Client: The target is a reductase C-terminal domain-containing protein from Caballeronia arvi: MAGIPRAGDAVFARTSPEDSGATVLHVRGDLLVGVETINRPRNFLLARTAINRGQRLDVDLFGQGAQPLNAALL

The starting binder is a nanobody, numbered sequentially along its chain: QVQLQESGGGLVQPGGSLRLSCAASGFTFSINYMGWFRQAPGKEREFVAASILGTPITNYADSVKGRFTISTDNAKNTVYLQMNSLNSGDTAVYYCAADTKDVIAINNPGWFKYWGQGTQVTVSS

Where does it sit?

Consultant: Its CDR3 pairs backbone to backbone with the target strand A10 to T15. CDR1 touches that strand too, while CDR2 lies against target V24 and I38. All structures and binding effects here are computed, not measured in a laboratory.

Client: Binder I104 makes a backbone hydrogen bond with target A13. Does I104Y favour or disfavour binding?

Consultant: It strongly disfavours predicted binding. No reliable pose emerges, perhaps because the bulky ring disturbs the strand pairing.

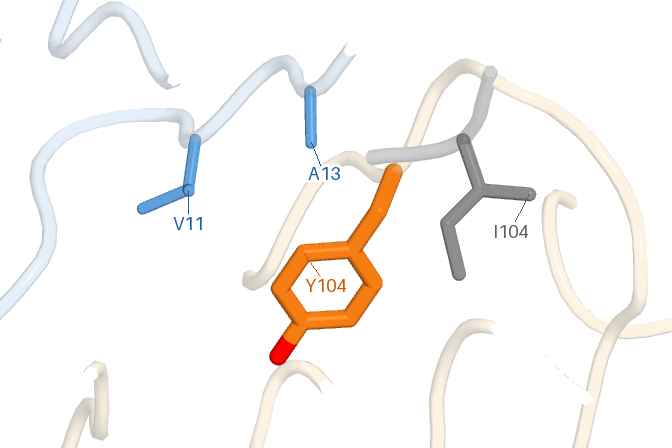
I104Y near target V11 and A13, with the old side chain gray, the new one orange and target residues blue. The close-ups each come from a single predicted structure, whose polar contacts are dashed; the text counts only contacts that most of the models share.

Client: Binder Y33 packs against target A13 and T15 and hydrogen-bonds to their backbone, while binder D102 pairs with T15's backbone. Is the Y33P, D102Q variant worse than the best design so far?

Consultant: No, it is predicted to be about equivalent, so neither swap stays. P33 has no lasting contact, but Q102 keeps the pairing and reaches target G65, hydrogen-bonding to its backbone. A gain may be offsetting a loss.

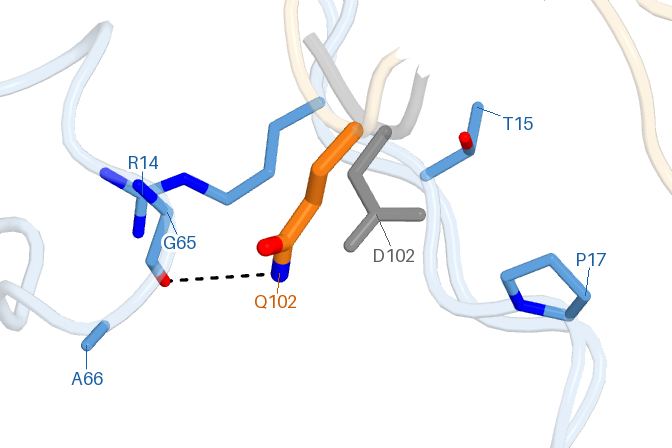
D102Q with target R14, T15, P17, G65 and A66.

Client: Binder N107 hydrogen-bonds to the backbone of target D9 and V11 and packs against A10 and V11. Characterise N107G together with Y33T, which replaces that same tyrosine.

Consultant: Very unfavourable: predicted binding suffers badly. T33 loses steady contact and G107 only grazes V11. Two sets of hydrogen bonds go at once, so the blame can't be divided here.

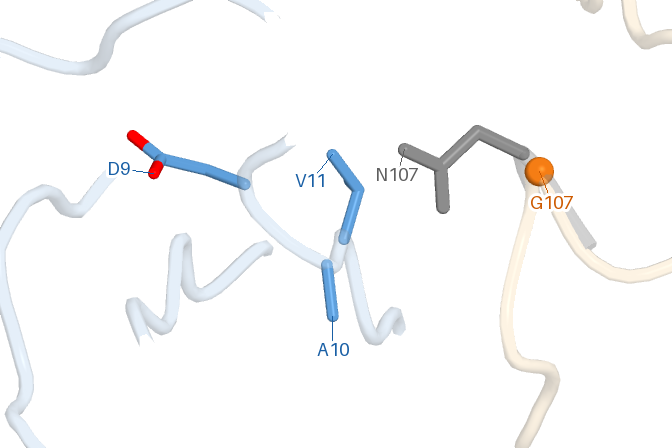
N107G with target D9, A10 and V11.

Client: Binder N32 brushes target T15 and P17, and binder I106 pairs with and packs against V11. Is the N32Q, I106F variant stronger or weaker?

Consultant: Weaker, by prediction. Q32 hydrogen-bonds to T15 and packs on P17, and F106 adds contact with A13, but binder Y33 loses its bond to T15. That loss may outweigh the gains, though either swap could cause it.

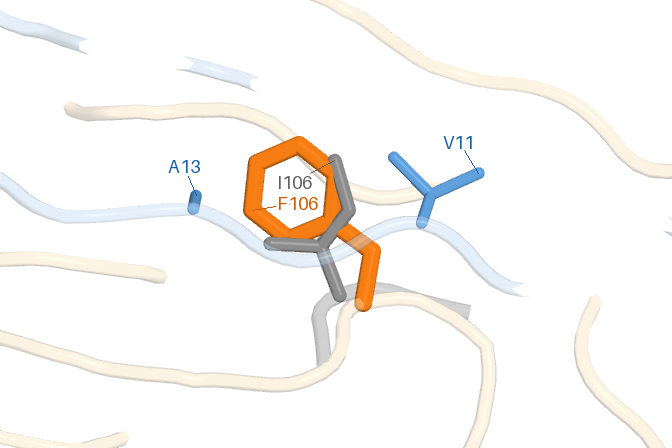
I106F with target V11 and A13.

Client: Which way does Y33I alone shift affinity, replacing the ring that lies on target A13 and T15?

Consultant: Downward; predicted affinity drops. I33 makes no stable contact, probably because it lacks both tyrosine's reach and its hydroxyl.

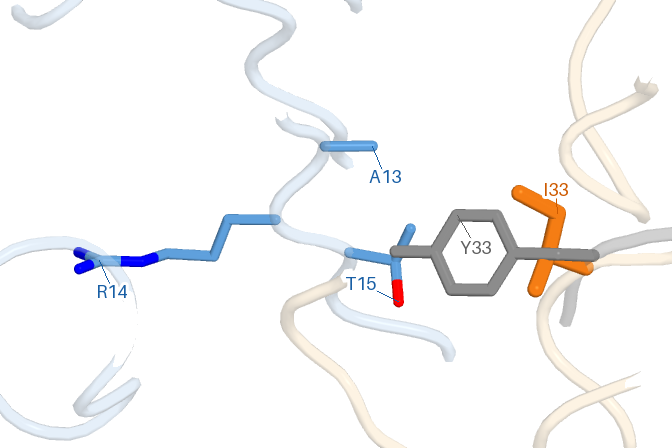
Y33I with target A13, R14 and T15.

Client: Binder D102 has just its backbone bond with target T15. Good or bad for binding: D102R?

Consultant: Good, in the predictions, and it becomes the best design so far. R102 keeps the pairing, adds hydrogen bonds to T15 and G65, and packs against R14 and G65. Its length seems to repay the cost of a positive charge beside target R14.

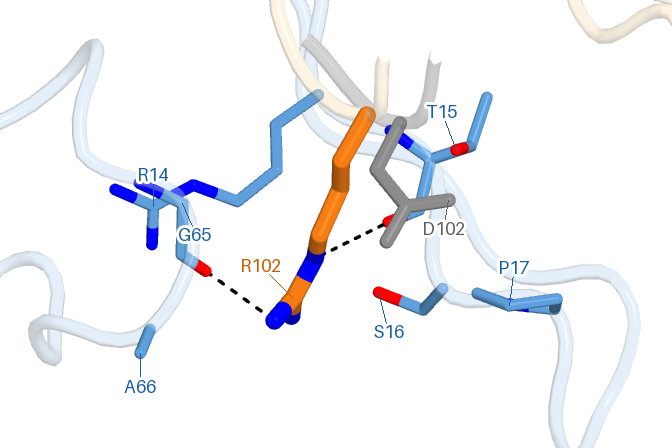
D102R with target R14, T15, S16, P17, G65 and A66.

Client: With that arginine touching target R14, T15 and G65, does R102Q favour or disfavour binding?

Consultant: It is predicted to do neither, so R102 stays. Q102 sheds the like charge and the G65 hydrogen bond but retains the packing and the T15 bonds. This suggests reach matters more than charge.

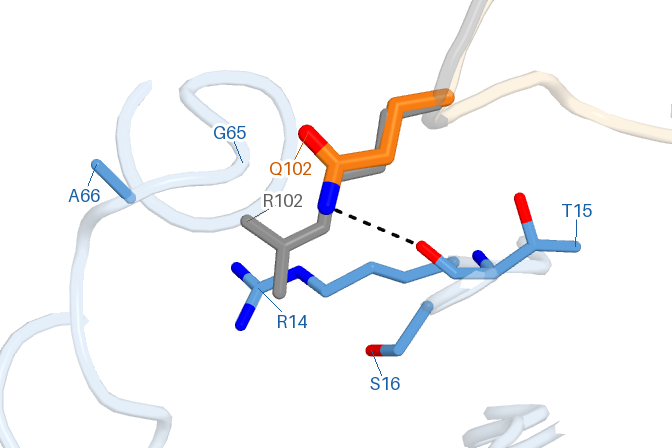
R102Q with target R14, T15, S16, G65 and A66.

Client: In CDR2, I57 packs against target V24 and I38, and N59 against V11. Is the I57M, N59K variant worse than the best design so far?

Consultant: No, it is predicted to be better, and both swaps carry forward. M57 keeps its contacts and extends to target E36, while K59 still touches V11 and forms a salt bridge with E36. Binder I106 also picks up A13. Flexible packing and complementary charge could both help, but neither swap is tested alone.

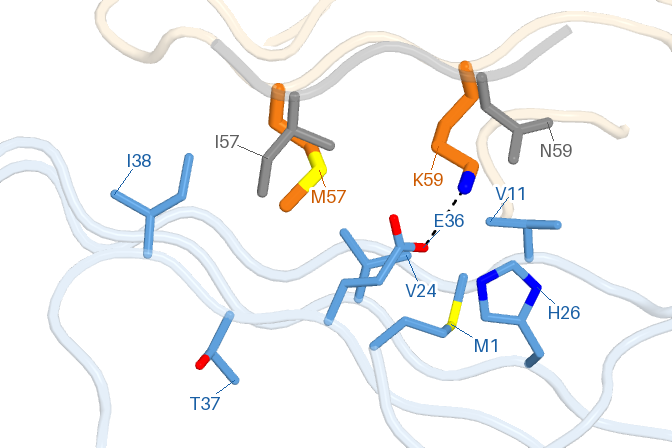
I57M and N59K with target M1, V11, V24, H26, E36, T37 and I38.

Client: Binder Y33 still holds target A13 and T15. Characterise the effect of Y33L.

Consultant: Unfavourable: modelled binding suffers. L33 only skims A13, and binder K59 and I106 lose their packing on V11 and A13 respectively. Hydrophobic bulk apparently can't replace the hydrogen-bonding ring.

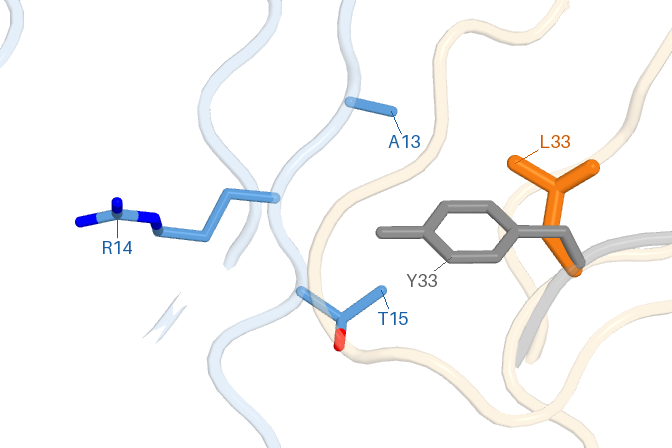
Y33L with target A13, R14 and T15.

Client: Binder A105 rests against target F12. Is the A105V variant stronger or weaker?

Consultant: Stronger, as computed, making it the best design so far. V105 touches both A10 and F12, although binder N107 gives up its A10 contact. Valine suits a strand and probably covers this hydrophobic patch more fully.

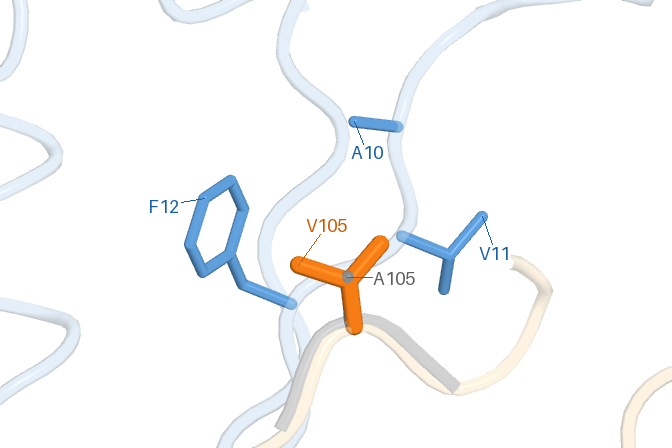
A105V with target A10, V11 and F12.

Client: Binder I106 pairs with target V11 and now packs against V11 and A13. Predict the direction in which I106P shifts affinity.

Consultant: Sharply downward in the model, with no dependable pose. Proline lacks a backbone NH and fits strands poorly, so it likely breaks the pairing.

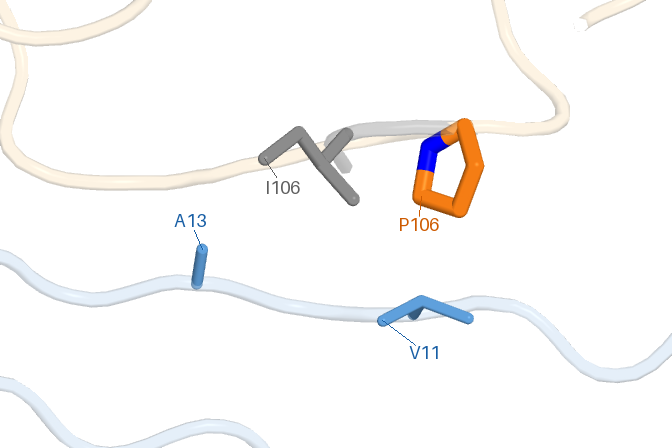
I106P laid onto the earlier design's pose, with target V11 and A13.

Client: Binder N32 now packs against target T15, and N107 hydrogen-bonds to D9 and V11. Good or bad: N32P with N107P?

Consultant: Very bad for predicted binding, and the complex can't be placed with confidence. Proline removes N107's side-chain amide and could distort either loop, so neither swap can be singled out.

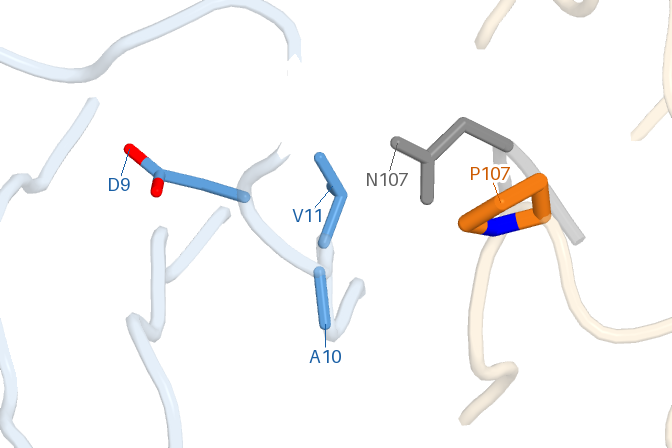
N107P with target D9, A10 and V11.

Client: Does N32S, changing only that residue against target T15, favour or disfavour binding?

Consultant: Neither, according to the prediction, and N32 stays. S32 hardly reaches T15, and binder I52 loses contact with A13, so those contacts appear to contribute little.

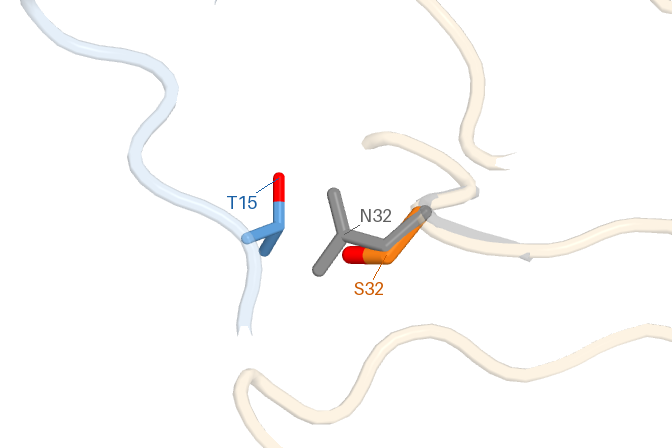
N32S with target T15.

Client: Take Y33T by itself, at the tyrosine bonded to target A13 and T15. Is that variant worse than the best design so far?

Consultant: Yes, it is predicted to be worse. T33 scarcely touches T15. Binder R102 gains a salt bridge with target E18 but loses its R14 packing, and I106 loses A13. Threonine has a hydroxyl, but presumably on too short a side chain.

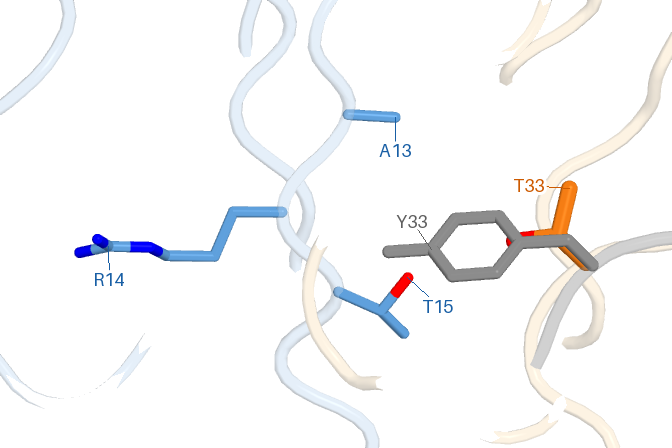
Y33T with target A13, R14 and T15.

Client: Characterise N107F, replacing the amide that bonds to target D9 and V11.

Consultant: Very unfavourable: computed binding suffers heavily. F107 packs against V11 but makes neither hydrogen bond, and binder I52, K59 and V105 lose packing too. With the glycine and proline variants, this suggests the amide secures that end of the pairing.

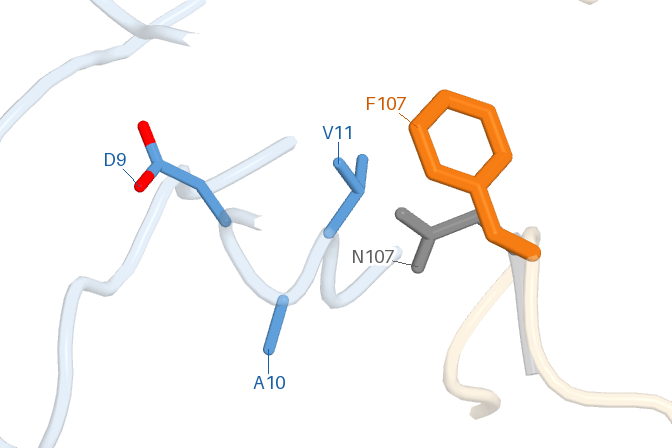
N107F with target D9, A10 and V11.

Client: Binder Y33 contacts target A13 and T15, and I106 contacts V11 and A13. Is the Y33T, I106W variant stronger or weaker?

Consultant: Far weaker, by prediction, with no trustworthy pose. Y33T alone does less harm, so tryptophan probably adds to the damage, perhaps by crowding the paired strands.

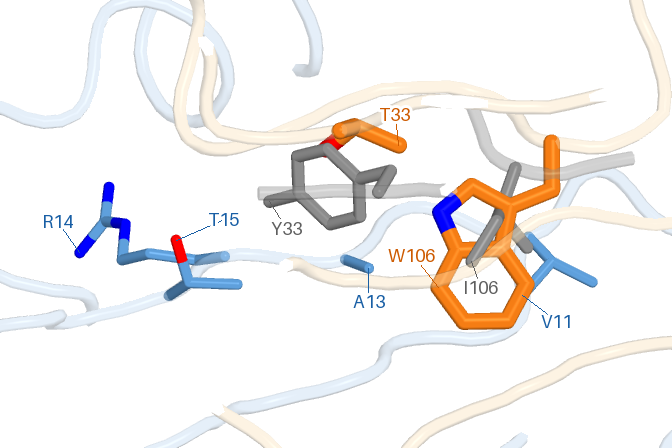
I106W and Y33T with target V11, A13, R14 and T15.

Client: Which design comes out best overall?

Consultant: The one carrying I57M, N59K, D102R and A105V. It is predicted to bind far better than the start, with a confidently modelled interface: QVQLQESGGGLVQPGGSLRLSCAASGFTFSINYMGWFRQAPGKEREFVAASILGTPMTKYADSVKGRFTISTDNAKNTVYLQMNSLNSGDTAVYYCAADTKRVIVINNPGWFKYWGQGTQVTVSS

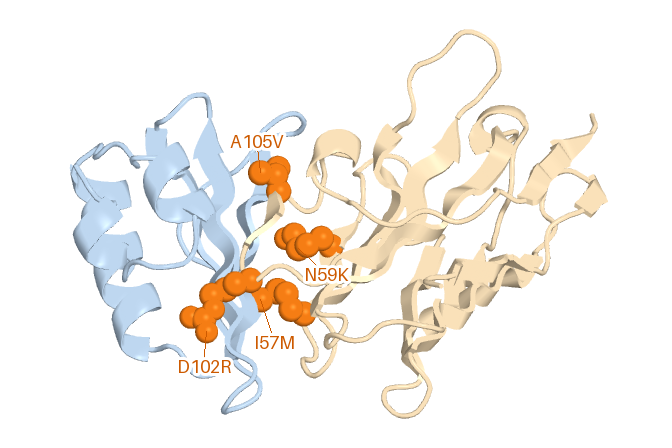
The final complex, with the target pale blue, the binder pale orange and side chains that differ from the start as orange spheres.

Client: What does this target want from a binder?

Consultant: The predictions favour a CDR3 that extends the target's sheet, with binder positions 102, 104 and 106 pairing with target T15, A13 and V11. They favour isoleucine at 104 and 106, valine at 105 against target A10 and F12, and a long polar side chain at 102, arginine or glutamine, reaching R14 and G65.

They also favour keeping binder Y33 and N107, whose side chains hydrogen-bond to the target's backbone. In CDR2, methionine at 57 with lysine at 59 suits the hydrophobic V24 and I38 and the acidic E36. Binder position 32 tolerates serine.

The swaps to avoid, on these predictions, are shorter side chains at 33, loss of the amide at 107, proline within the paired strand, and aromatic rings at 104 and probably 106.